A nanobody for a greasy patch on a HIRAN domain

The site on this HIRAN domain-containing protein from Brevibacillus poses a problem of mixed chemistry. A helix rich in phenylalanine, isoleucine and leucine lies beside strands and loops where hydrophobic side chains mingle with polar and charged ones. A binder has to shield the greasy parts from water without leaving polar groups stranded. The structures and outcomes below come from a computational model, so they are plausible predictions that no experiment has checked.

The target sequence: MGFISNILSIFGKKTRANADENVVNNFSEDYTDYEEWELLAVGVTFDNEDGTNRQTVLKRCNSGEEITLKRNTSKKYPNAVEIWSKHGQIGHISEKDAAELAPLIDRGKHILAAIKKITGGTNDKPTYGCVLSLQIIHRR

The starting nanobody: QVQLQESGGGLVQAGGSLRLSCVASGRSISLAFMVWFRQAPGKERKFVAAILDTLTAYAESVKGRFTISRDNAKNTVHLQMNSLKPEDTAVYYCHSLNGLVGESYWGKGTQVTVSS

Residues are numbered sequentially along each chain, rather than by an antibody scheme. Every edit is in the nanobody, and each trial is compared with the working design, the best one so far.

The first trial changes Leu100 to Gly in CDR3, and it comes out far behind in the prediction. The leucine lies against the target's Leu112, Ala114, Ser133, Leu134 and Gln135, with a backbone hydrogen bond to Ser133. With glycine, the model finds no reliable binding arrangement. Removing the side chain probably both uncovers these strands and loosens the loop.

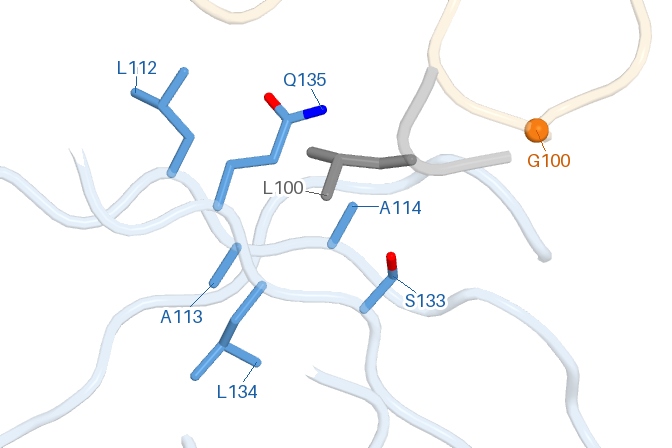
Leu100 to Gly, laid onto the earlier pose near the target's Leu112, Ala114 and Ser133, with the old side chain gray, the new one orange and target residues blue. These views use one predicted model apiece and draw its polar contacts as dashes; the discussion ignores those that don't recur across predictions.

Leu31 to Gly, in CDR1, is predicted to weaken binding severely. This leucine touches the target's Glu66 and Leu112, and without it the nanobody has no convincing placement. Burying one leucine against another is a classic hydrophobic contact, which glycine cannot supply.

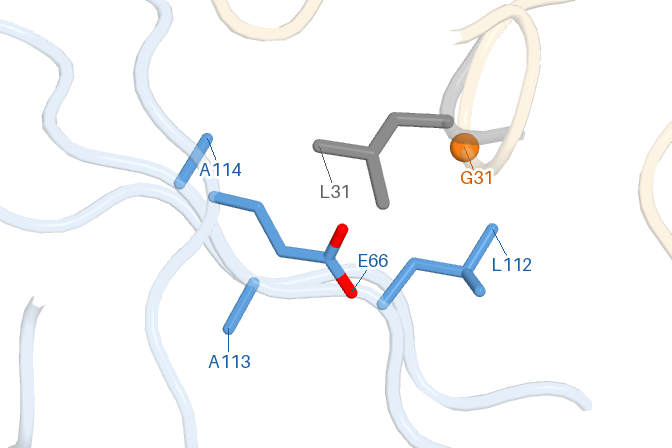
Leu31 to Gly on the earlier pose, beside the target's Glu66 and Leu112.

Next, Phe33 to Tyr in CDR1 joins Leu52 to Gln in CDR2, and the pair is predicted to be very damaging. Both original residues contact the target's Phe11 and Tyr34, with Phe33 also reaching its Leu8 and Leu52 its Leu112. The variant has no dependable pose. Each edit brings a polar group into greasy surroundings, so either could be responsible.

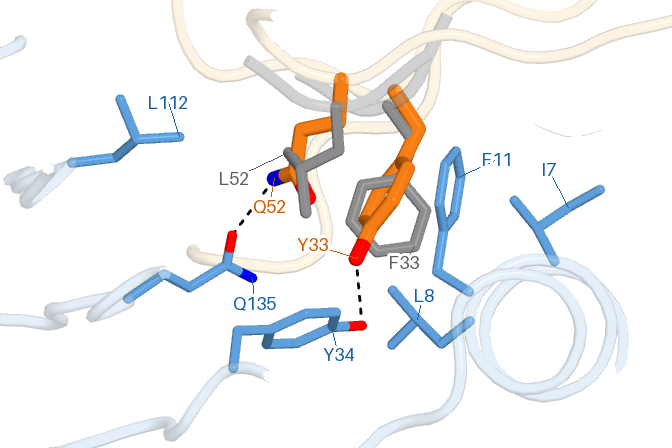
Phe33 to Tyr and Leu52 to Gln, with the target's Leu8, Phe11, Tyr34 and Leu112.

Changing Leu100 to Tyr is predicted to destabilize the complex greatly. No trustworthy pose replaces the leucine's fit around the target's Ala114 and Ser133. A long, rigid ring may be more than this spot can accommodate.

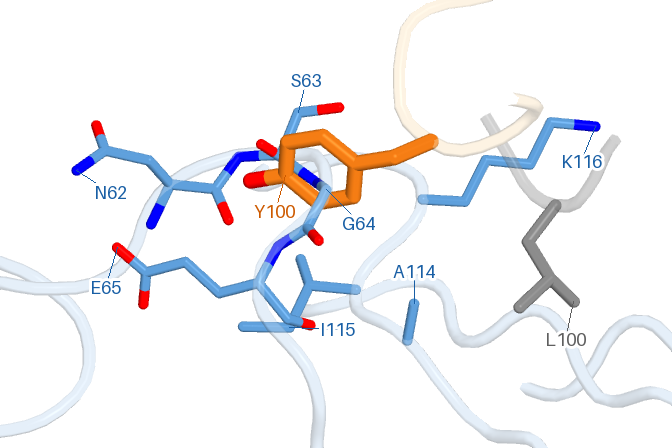
Leu100 to Tyr on the earlier pose, near the target's Gly64, Ala114 and Lys116.

Asp53 to Gly in CDR2, together with Leu100 to Arg, comes out behind in the prediction. The aspartate hydrogen-bonds to the target's His110 and touches its Leu112 and Ile137. In the variant the nanobody sits differently: Gly53 just grazes the target's Gly64, and Arg100 finds no lasting partner. Two anchoring contacts go at once, so their effects cannot be separated.

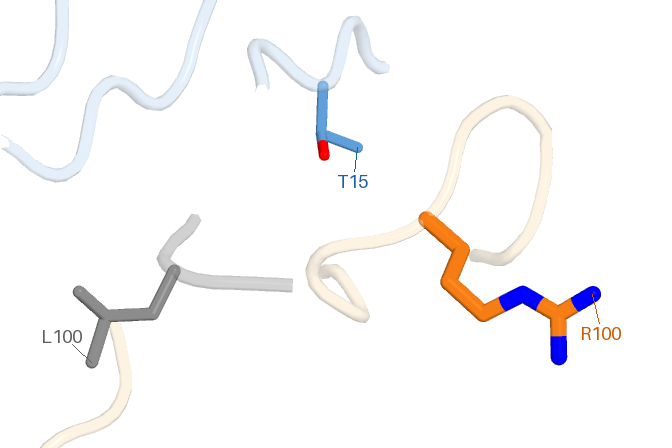
Leu100 to Arg, with the old binder laid onto the new pose, near the target's Thr15.

Leu52 to Ile is predicted to weaken binding. Isoleucine keeps the target's Phe11 and Leu112 but loses its Tyr34, and the nanobody's Ala50 lets go of the target's Ile10. The two side chains are equally large, which suggests that shape matters here: isoleucine branches closer to the backbone.

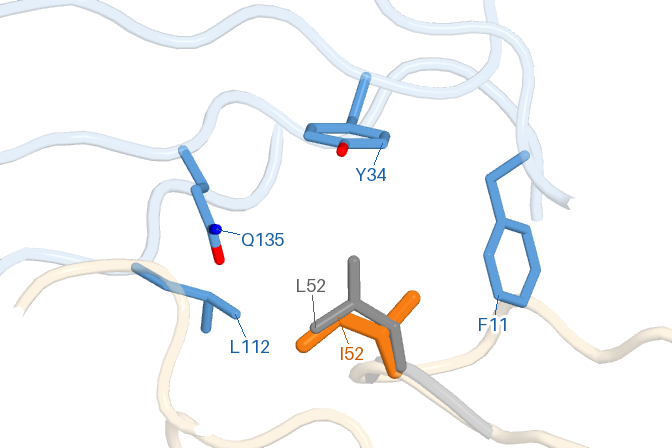
Leu52 to Ile among the target's Phe11, Tyr34 and Leu112.

In CDR3, Gly99 to His is predicted to be tolerated, with little change either way. Glycine only skims the target's Glu36 and Gln135, whereas histidine reaches its Leu8. The new contact brings no evident benefit, and the working design keeps glycine.

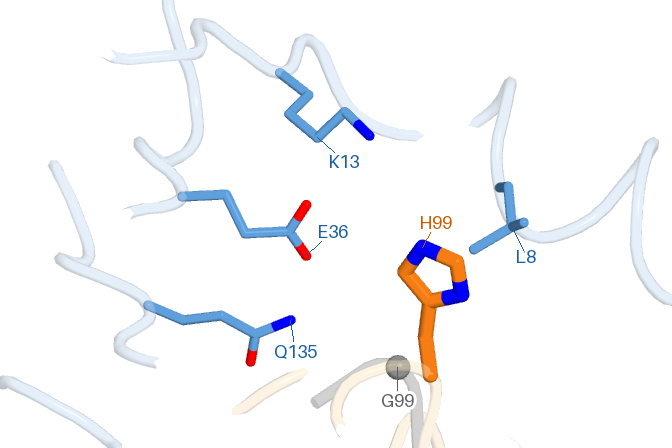
Gly99 to His, with the target's Leu8, Glu36 and Gln135.

Val35 to Phe, at the end of CDR1, leaves the prediction about level. Valine hardly reaches the target's Ile7, while the ring meets Ile4, Ile7 and Leu8 of that helix. The nanobody's Phe37, Phe47 and Leu55 gain contacts, but its Ala50, Leu52 and Leu97 each give one up. The extra bulk seems to trade one fit for another, and valine stays.

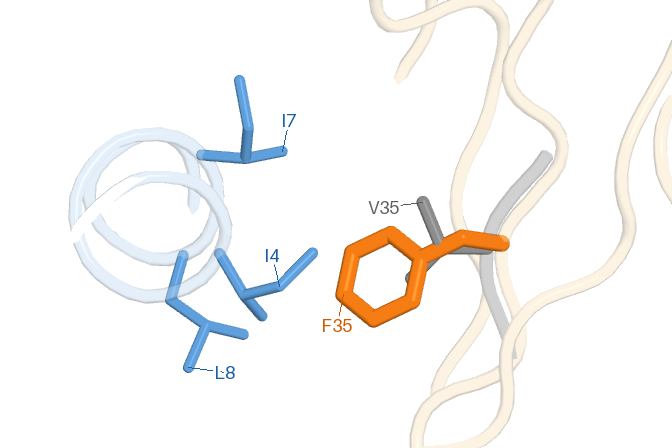
Val35 to Phe against the target's Ile4, Ile7 and Leu8.

Ala50 to Ser in CDR2, combined with Leu100 to Val, falls far behind in the prediction. Alanine nestles against the target's Ile10 and Phe11, and Leu100 covers the strands, but the variant cannot be placed with confidence. Serine puts a hydroxyl into a nonpolar spot and valine shortens the reach of CDR3. This trial alone cannot divide the blame.

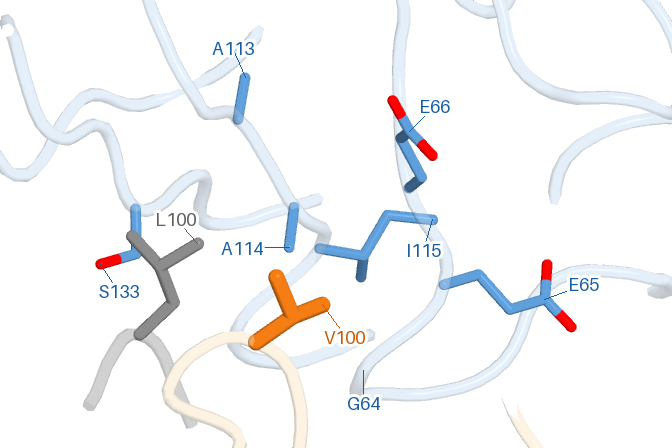
Leu100 to Val on the earlier pose, near the target's Ala114 and Ser133.

Another trial pairs Leu55 to Phe in CDR2 with Leu100 to Trp, and is predicted to be highly damaging. Leu55 normally lies among the target's Phe11, Asp33, Ile137 and Arg139. With both leucines enlarged to aromatics, no credible pose emerges. Crowding at either position is a possible cause.

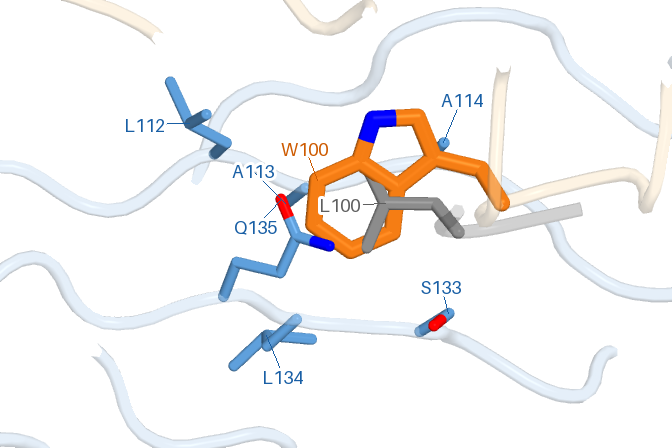
Leu100 to Trp on the earlier pose, by the target's Leu112, Ala114 and Gln135.

Phe33 to Val, with His95 to Lys in CDR3, is predicted to destabilize the complex sharply. The model no longer settles on an arrangement. Valine offers the target's Leu8, Phe11 and Tyr34 much less surface than the ring does, and lysine brings a charge to where histidine touches the target's Ile7. Either might be costly.

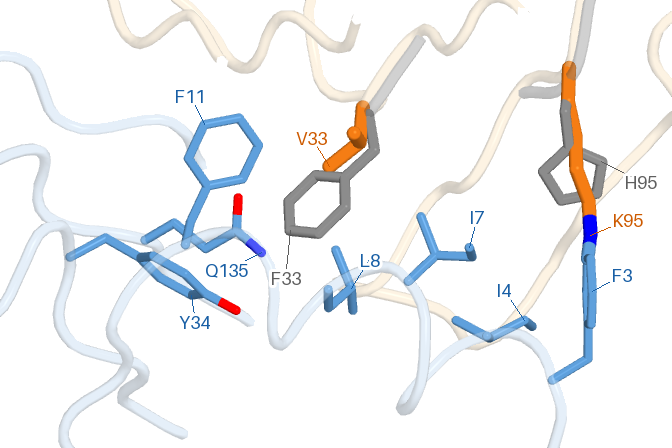
Phe33 to Val and His95 to Lys, with the target's Ile7, Leu8, Phe11 and Tyr34.

Asp53 to Leu and His95 to Met together come out far behind in the prediction, again without a reliable pose. Leucine cannot reproduce the aspartate's hydrogen bond to the target's His110, and methionine puts a flexible chain in place of the ring beside the target's Ile7. Adding grease is evidently not enough, though neither edit is tested alone.

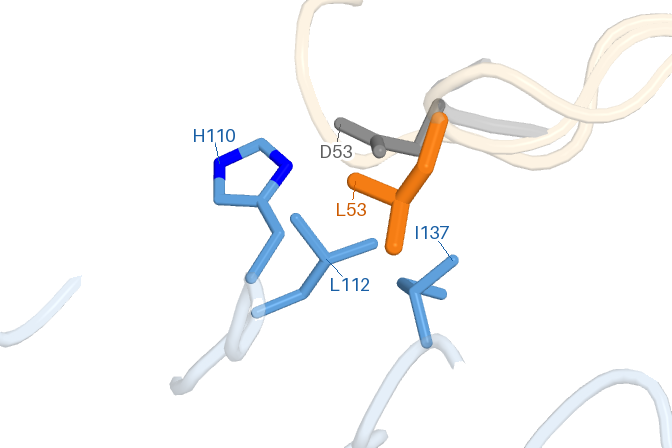
Asp53 to Leu on the earlier pose, near the target's His110, Leu112 and Ile137.

Thr54 to Ile in CDR2, along with Gly102 to Ala in CDR3, is predicted to strengthen binding. Threonine only brushes the target's Ile137, Arg139 and Arg140, while isoleucine rests against the first two. The nanobody's His95 also picks up the target's Phe3. Position 102 has no persistent contact before or after, although alanine might stiffen the loop. The credit cannot be assigned, and both edits enter the working design.

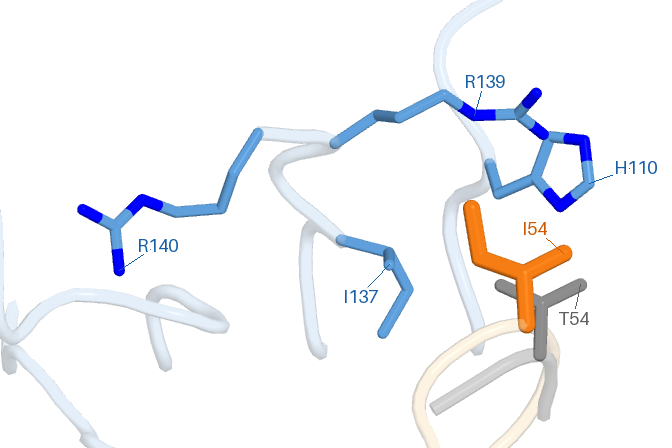
Thr54 to Ile, with the target's Ile137, Arg139 and Arg140.

Phe33 to Ile comes out ahead in the prediction and is carried forward. The ring, which by now touches the target's Ile7, Leu8, Phe11 and Tyr34, gives way to a side chain that meets only Ile7 and Leu8. Elsewhere, the nanobody's Ile54 gains the target's His110, Leu100 trades Ala114 and Gln135 for Lys116, and Val101 moves from Gly64 to Ser63. The contacts alone don't explain the gain, but a compact side chain may let the loops seat more comfortably.

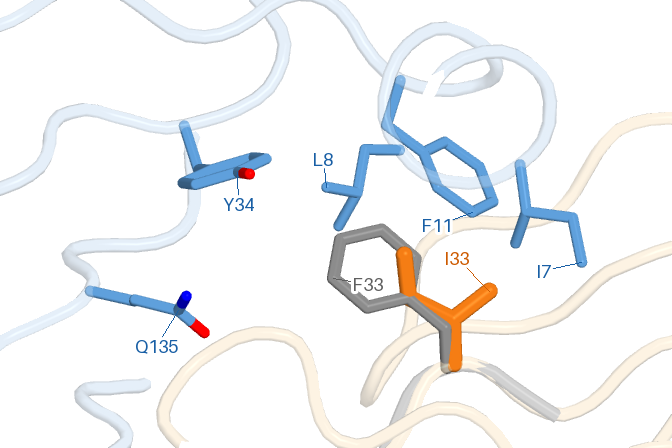
Phe33 to Ile, with the target's Ile7, Leu8, Phe11 and Tyr34.

Asp53 to Lys is predicted to weaken binding, and aspartate stays. Lysine still touches the target's His110 and Leu112, but the hydrogen bond and the contact with the target's Ile137 are gone. A short hydrogen-bond acceptor appears to suit this histidine better than a long, positive side chain does.

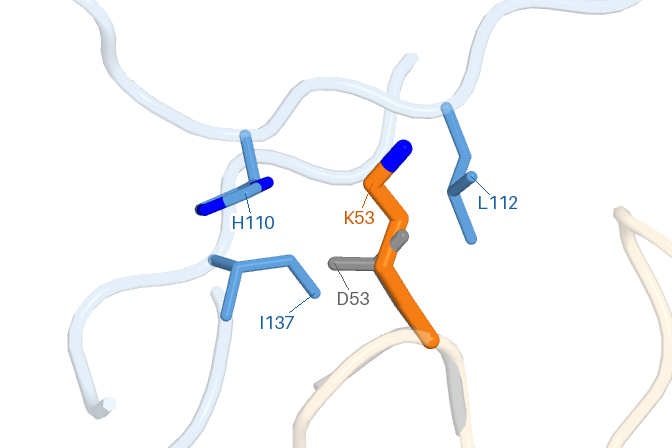
Asp53 to Lys beside the target's His110, Leu112 and Ile137.

Leu100 to Val, this time alone, is predicted to be advantageous and joins the working design. Leucine at this stage touches the target's Lys116 and Ser133, and valine keeps both while recovering Ala114. The nanobody's Val101 regains the target's Gly64, though Ile54 loses His110. A short, branched side chain probably lies more snugly on these strands. The earlier result with Ser50 may therefore reflect the serine, or the different surroundings before the intervening edits.

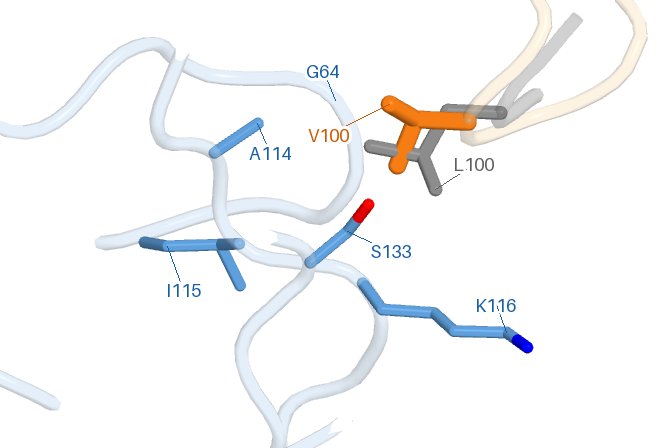
Leu100 to Val against the target's Ala114, Lys116 and Ser133.

With Leu52 to Ala, the complex is predicted to be far less stable. Of the target's Phe11, Tyr34 and Leu112, alanine retains only Phe11. The nanobody's Leu31 also loses the target's Leu112, and Asp53 loses its close packing with His110. Leucine seems to bridge these surfaces while supporting its neighbors, so it stays.

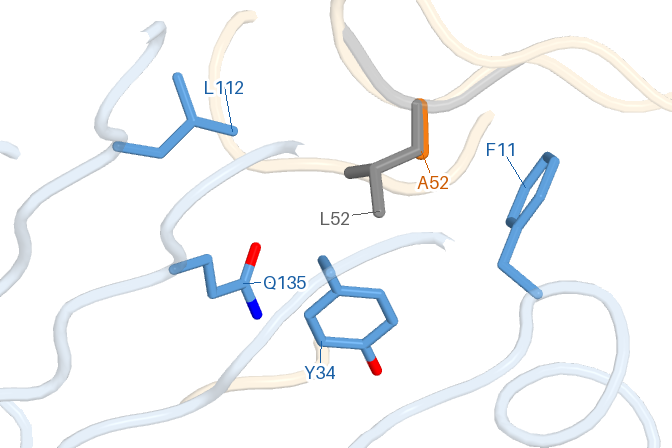
Leu52 to Ala, with the target's Phe11, Tyr34 and Leu112.

Reverting Ile54 to Thr is predicted to make little difference. Isoleucine now lies against the target's Ile137, Arg139 and Arg140, whereas threonine only grazes these and His110. Isoleucine is kept, but its contacts look dispensable here, which cautions against crediting it alone for the earlier gain with Ala102.

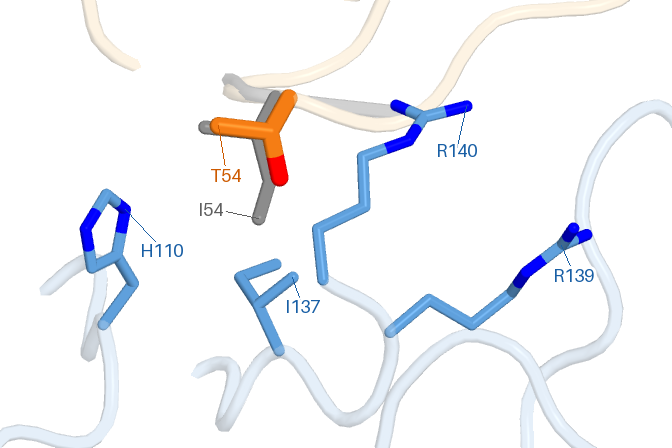
Ile54 to Thr near the target's His110, Ile137, Arg139 and Arg140.

The best design carries Phe33 to Ile, Thr54 to Ile, Leu100 to Val and Gly102 to Ala. It comes out far ahead of the start in the prediction, with a confidently modelled interface.

Its sequence: QVQLQESGGGLVQAGGSLRLSCVASGRSISLAIMVWFRQAPGKERKFVAAILDILTAYAESVKGRFTISRDNAKNTVHLQMNSLKPEDTAVYYCHSLNGVVAESYWGKGTQVTVSS

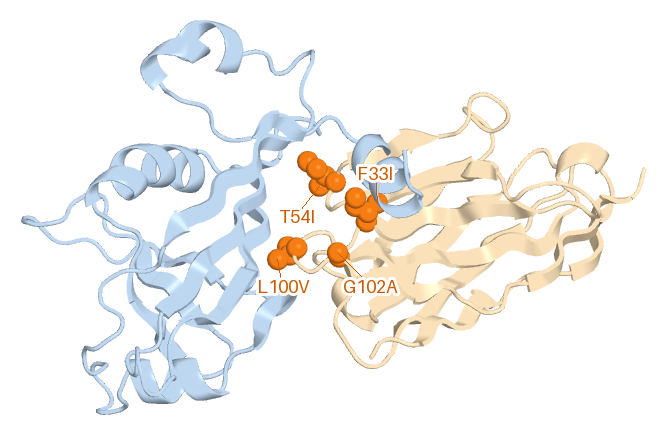
The whole final complex, with the target pale blue, the nanobody pale orange and the changed side chains as orange spheres.

For this target, the predictions favor well-fitted hydrophobic side chains over sheer bulk. The target's helix and adjoining Phe11 are covered by the nanobody's Ile33, Ala50, His95 and Leu97, along with framework residues Phe37, Phe47 and Trp106, and position 33 prefers isoleucine to phenylalanine. Leucines at 31 and 52 hold the target's Leu112, with Leu52 also spanning Phe11 and Tyr34. Position 100 favors a modest aliphatic side chain, valine in the final setting, against the target's Ala114, Lys116 and Ser133. Polar support comes from the nanobody's Asp53, hydrogen-bonded to His110, and Ser30, hydrogen-bonded to Glu66.

The predictions argue against glycine at nanobody positions 31 or 100, tyrosine at 100, a shorter or differently branched residue at 52, and lysine at 53. Adding polar or charged groups against the helix also looks risky, though that evidence comes only from paired edits. Positions 35, 54 and 99 are more forgiving, but extra contact there brings no clear predicted gain on its own.